# A helical minibinder against a secreted Nocardia protein

The starting design, a 73-residue minibinder, lay with its third and fourth helices against a patch of loops and strands on its target, a secreted protein from Nocardia.

Target sequence: MAFGVATTVASAPMAVAAIDPVVTNCATYPYEKVVRPDRLLLACGDAGLWVKDITWTSWGPDTAEGEGTQLRKTCRPDCATGGVASGPTHITLRKVVQPENRYTEAAITDLNGKAETWPL

Starting binder: MKELVKELIERLKKIESKEGIRELIREFRERAKDDNFAMNLLHQLEHYTNDPEMSVKEVKSEGNSMLLSALQQ

In silico complex, binder last:
């Protein structure tokens, strides 16, 4: 009976660590570039739309997906007397640009179920 | 960026129609296309302008308030 040949252990190619894309958060100045933030300001001018308490389910080379709580300034009954409304939302980051490796668009569902996009 | 926002505030005061505001936004997008913060402000102004429940007066008032707040950042 021939003896079995020694098991050849194929060396895995050296994995190049994927560099996570960043997102810019306009809540601070100078603007921070962050990975997997737990909150993200979308309406930068008056802090009128936040997504907070974000749990990211993926953070990939092309898109990120998460769940969080949107907080938005309302215009009901009008914008001068409106308040802040909140509710759950799904947030997607997408449109990565190089060489910055940065997501440039956020997509959420508003409190009425309508899709919204915001530039980052 | 602050100079562009100051000009936007002054120009917005003189406009009396939503169509005029949309034209202003289009002009400023070309001037600000490499400025992510400015592009975000213009997006917010467009959001107000396209809201059928907001009058021109309300769009100008909310837009002015938002742009002034942005200058304090």

However plausible they seem, the structures and binding effects described here were computed, not measured.

On helix 3, binder N40 and H43 hydrogen-bonded to the target backbone, Q44 bonded to target D46, and F37 rested on target Y31 and C44. Helix 4 covered target G45 and D46 and reached target C79, with a salt bridge from binder E62 to target K73. Each new design was made from, and compared with, the working design, meaning the best one so far.

1. The first design combined N40H and E58L. Binder N40 had hydrogen-bonded to the backbone of target L42, C44 and P119, while E58 had no lasting contact. Predicted binding was greatly reduced, and the binder could not be placed reliably. An imidazole may not reproduce the small amide's bonding geometry, although E58L could have contributed.

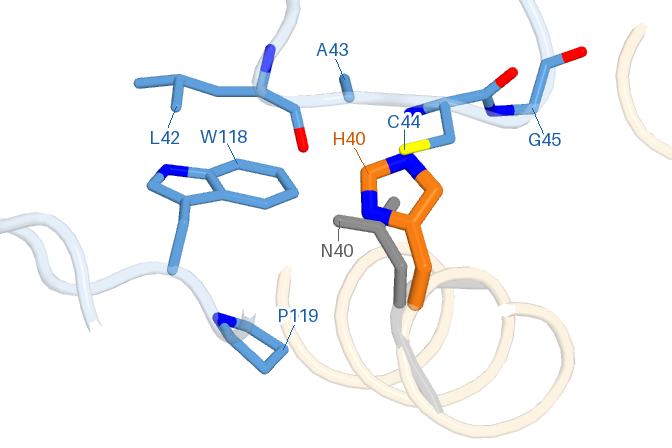
Binder N40H, overlaid on the earlier pose near target L42, C44 and P119, with the old side chain gray, the new one orange and target residues blue. Here and below, any dashes link polar atoms that lie close in one sampled model; the discussion ignores those that don't recur across predictions.

2. M39Q changed a residue that grazed target P119, and Q73R one that bonded to the backbone of target C44. The pair was predicted to be neutral, so the starting design stayed. Binder Q39 remained marginal, and R73 added a bond to the backbone of target C26, with no evident net benefit.

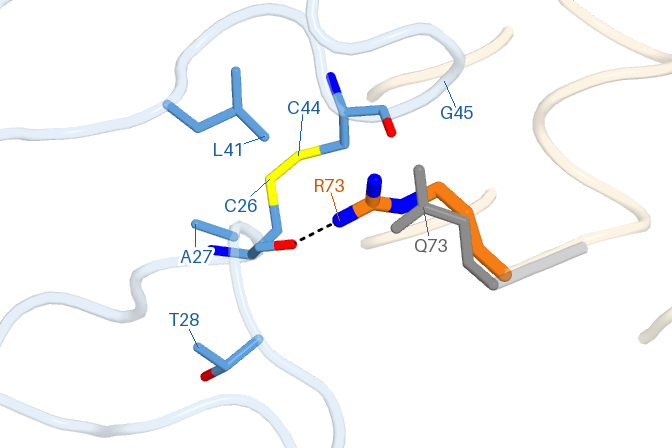
Binder Q73R beside target C26, A27 and C44.

3. Next came H43N with E62T. Binder H43 had bonded to the backbone of target T117 and lain against target W118 and P119; E62 had paired with target K73 and touched target C79. The modelled interaction got weaker, with no dependable pose. Both side chains became smaller and perhaps no longer reached their partners.

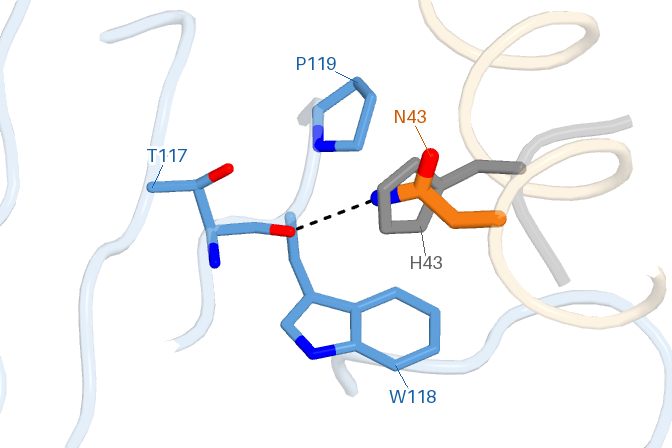
Binder H43N with target T117, W118 and P119.

4. L41I altered a residue that brushed target C44 and G45, and A70R one whose backbone bonded to that of target G45. This design was predicted to bind worse. Binder I41 had no stable contact, R70 only skimmed the target, and Q73 lost its bond to target C44. Arginine's bulk may have kept the two backbones apart.

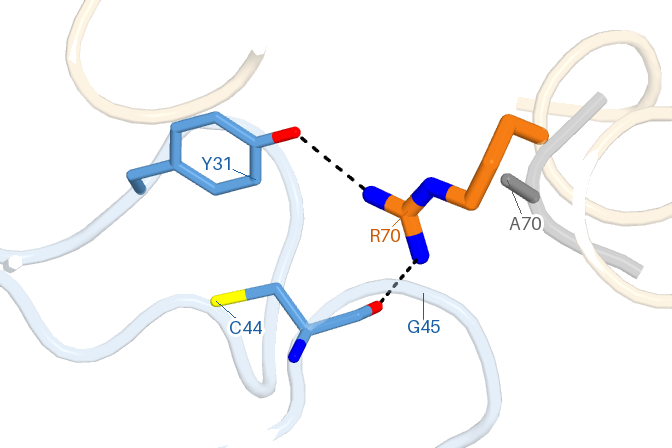
Binder A70R near target Y31, C44 and G45.

5. H47Q was paired with Q73R. Binder H47 had scarcely reached target E116, and Q73 had bonded to the backbone of target C44. Predicted binding improved, and this became the working design. Binder Q47 settled against target W118, while R73 bonded to the backbone of target C26, A27 and C44. Since the earlier pair containing Q73R was neutral, the new tryptophan contact seemed the likelier cause, though neither substitution was tested alone.

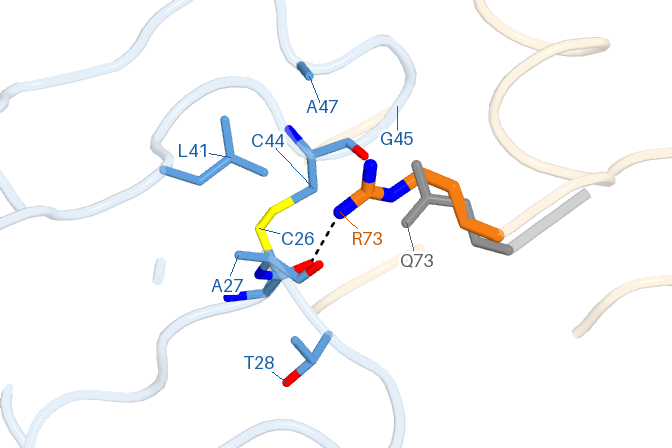
Binder Q73R among target C26, A27, T28 and C44.

6. N40L replaced the amide bonded to target L42, C44 and P119, and S69W a serine lying against target D46. Together they were predicted to be strongly deleterious, and no convincing pose emerged. Leucine's side chain cannot hydrogen-bond, and tryptophan may have crowded the target loop; either could explain the result.

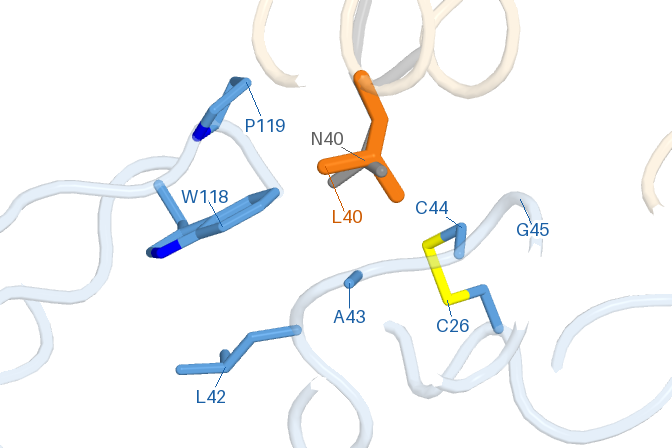
Binder N40L, superimposed on the earlier pose, with target L42, C44 and P119.

7. This design carried Q44M and Y48F. Binder Q44 had bonded to target D46 and leaned on target W118, while Y48 lightly touched the same aspartate. It was predicted to bind far more weakly, and its placement was uncertain. Removing both an amide and a hydroxyl probably left the carboxylate short of polar partners.

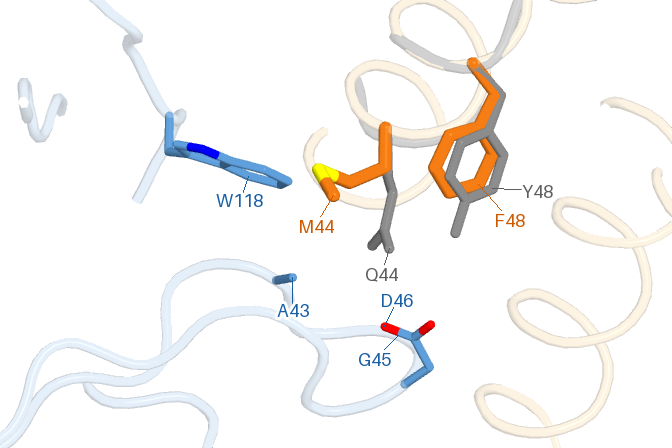
Binder Q44M and Y48F, laid onto the earlier pose near target D46 and W118.

8. Q44L again changed the partner of target D46 and W118, while R73Q removed the arginine bonded to target C26, A27 and C44. Predicted binding was reduced. Binder L44 lay against target G45, D46 and W118 without a hydrogen bond, Q73 only grazed target Y29, and binder M66 and S69 came away from target D46. Nonpolar contact apparently did not make up for the lost bonds.

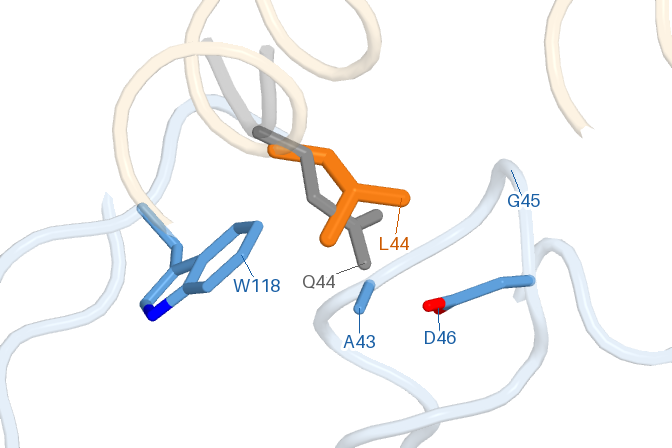
Binder Q44L beside target G45, D46 and W118.

9. M39Q returned, now with E62N. Binder M39 had brushed target P119, and E62, by now without its salt bridge, rested on target C79. The modelled interaction got much stronger, and both substitutions joined the working design. Binder Q39 stayed peripheral, but N62 both touched target C79 and bonded to its backbone, and binder Y48 gained contact with that cysteine. A short, neutral hydrogen-bond donor plausibly suited this loop, although a share for M39Q could not be excluded.

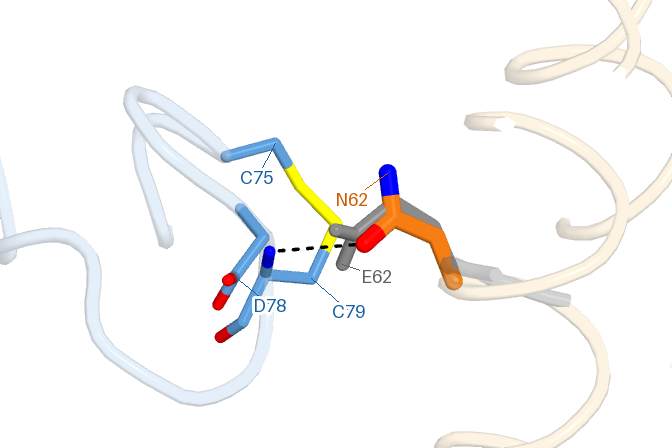
Binder E62N with target C75, D78 and C79.

10. F37E changed the ring lying on target Y31 and C44, and N40D the amide bonded to target L42, C44 and P119. The result was predicted to bind far worse and had no trustworthy pose. Aspartate cannot donate hydrogen bonds to backbone carbonyls, and glutamate likely made a poor substitute for aromatic packing.

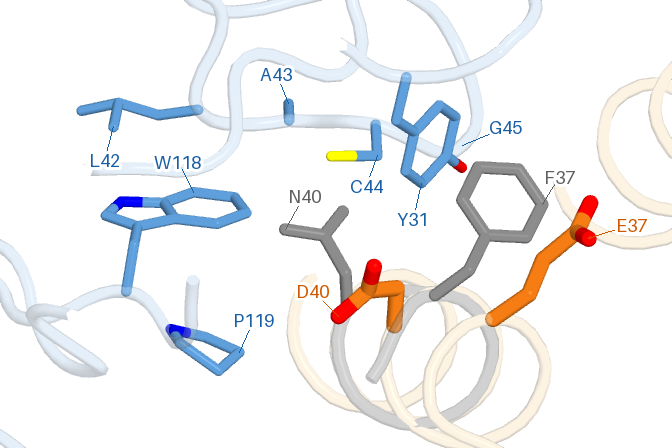
Binder N40D and F37E near target Y31, L42, C44 and P119.

11. F37W came with H43M. Binder F37 had contacted target Y31 and C44, and H43 had engaged target T117, W118 and P119. The substitutions were predicted to be deleterious. Binder W37 hardly reached target Y31, and M43 kept only target W118. New contacts from binder Q44 to target A43 and G45 seemingly could not offset those losses.

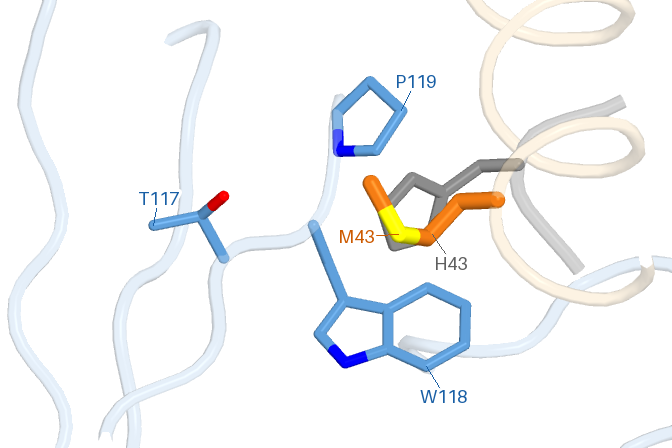
Binder H43M alongside target T117, W118 and P119.

12. L41F enlarged a residue that skimmed target C44 and G45, and S69A trimmed one resting on target D46. Predicted binding was sharply reduced. Neither new side chain held a contact. Binder Y48 bonded to target D46 and, with binder M54, reached target C75, but binder F37 lost its packing and N62 its bond to target C79. This suggested an unfavorable shift of the whole binder.

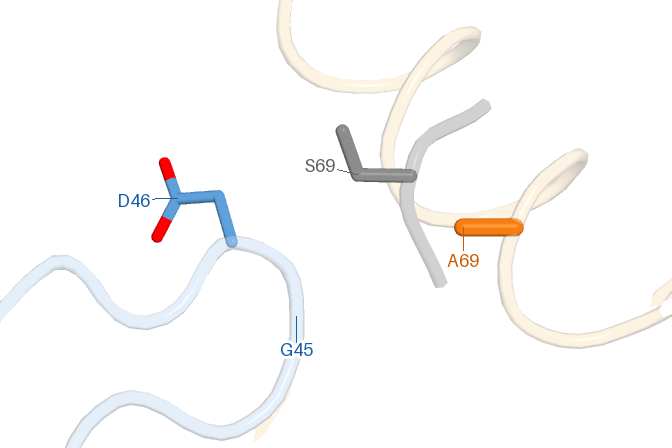
Binder S69A next to target G45 and D46.

13. N36Y and R73F introduced two aromatic rings. Binder N36 had touched target L120, and R73 at this stage bonded only to the backbone of target C44. The design was predicted to bind more weakly. Binder Y36 spread over target T24, Y31 and L120, and F73 met target Y31. The added packing was perhaps worth less than the lost hydrogen bond.

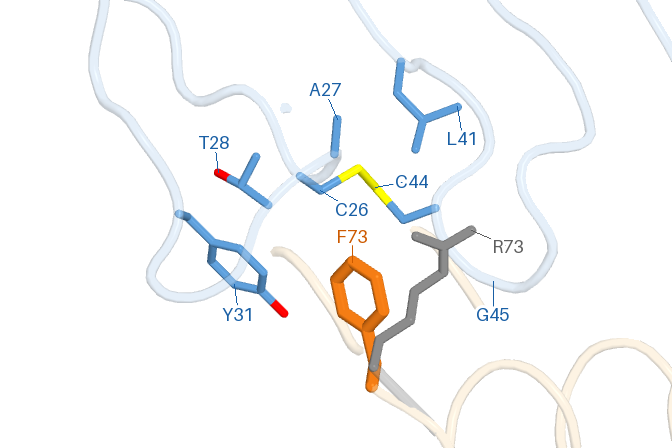
Binder R73F with target C26, Y31 and C44.

14. L41F, at the edge of target C44 and G45, was tried with Q47H, which replaced the glutamine on target W118. The modelled interaction got much weaker. Binder F41 found no steady partner, and H47 merely brushed target E116. Binder Y48 again gained target D46 and C75, and R73 met target Y29, while binder F37 lost its packing and N62 its hydrogen bond. The resemblance to design 12 pointed to the shared L41F as a likely source of the rearrangement.

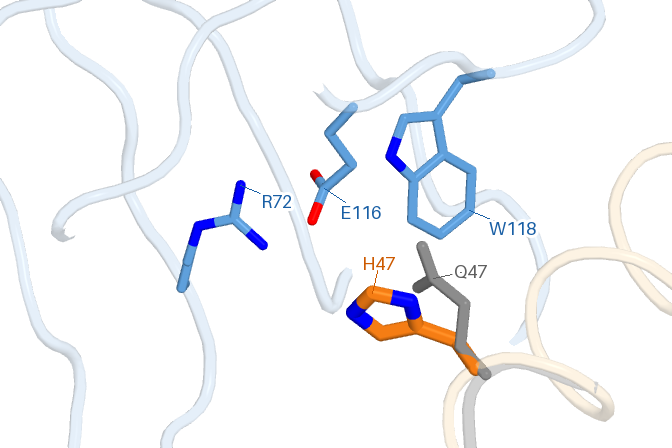
Binder Q47H near target R72, E116 and W118.

15. F37Y added a hydroxyl to the ring on target Y31 and C44, and E53R reversed a charge in slight contact with target R76. This pair was predicted to be highly deleterious, leaving the pose unresolved. The hydroxyl may not have fitted, or the new arginine may have repelled the target's.

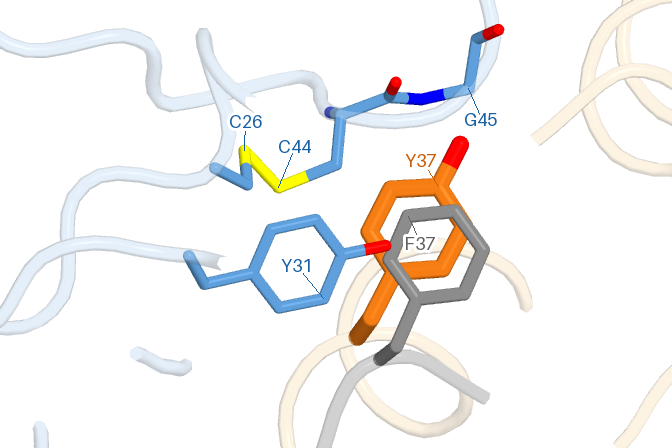
Binder F37Y, overlaid on the earlier pose beside target Y31 and C44.

16. H43N, at the position engaging target T117, W118 and P119, was combined with D51F, at a loop residue grazing target R76. Predicted binding was greatly reduced, and there was no reliable pose to show why. Every design lacking binder H43 had fared worse, which suggested that its ring and hydrogen bond mattered, though it was never changed alone.

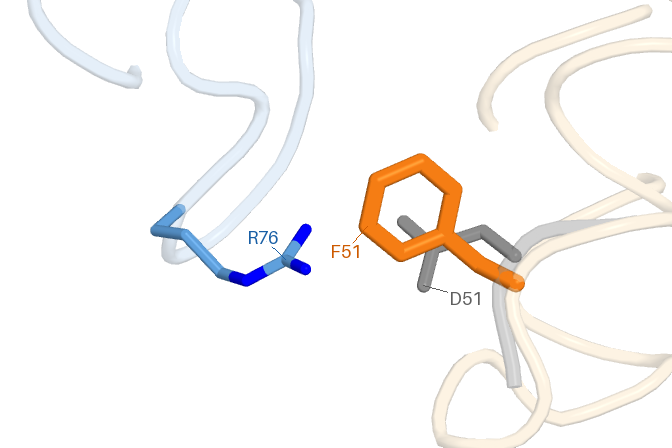
Binder D51F, superimposed on the earlier pose, with target R76.

The best overall was design 9, which carried M39Q, H47Q, E62N and Q73R. It was predicted to bind far better than the start, with a confidently modelled interface.

Final binder: MKELVKELIERLKKIESKEGIRELIREFRERAKDDNFAQNLLHQLEQYTNDPEMSVKEVKSNGNSMLLSALQR

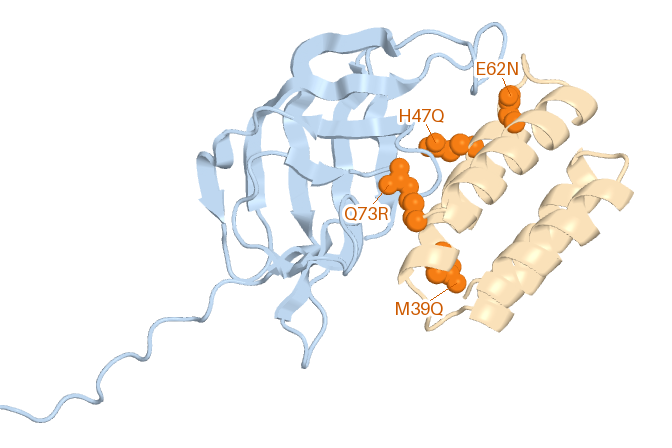
The final complex, with the target pale blue, the binder pale orange and the side chains that differ from the start as orange spheres.

The predictions favored a binder that offered hydrogen bonds to this target's exposed backbone: asparagine at 40 for target L42, C44 and P119, histidine at 43 for target T117, asparagine at 62 for target C79, and arginine at 73 for target C44. Around these, they favored glutamine at 44 to bond with target D46, glutamine at 47 against target W118, and phenylalanine at 37 on target Y31 and C44. Binder Y48 added packing on target C79, while binder M66 and the small S69 and A70 covered target G45 and D46.

Because substitutions came in pairs, the preference at any one position remained an inference. With that caution, the predictions argued against replacing binder F37, N40 or H43, making position 44 nonpolar, or putting bulky residues at 41, 69 or 70. Extra packing did not help in designs that gave up established hydrogen bonds.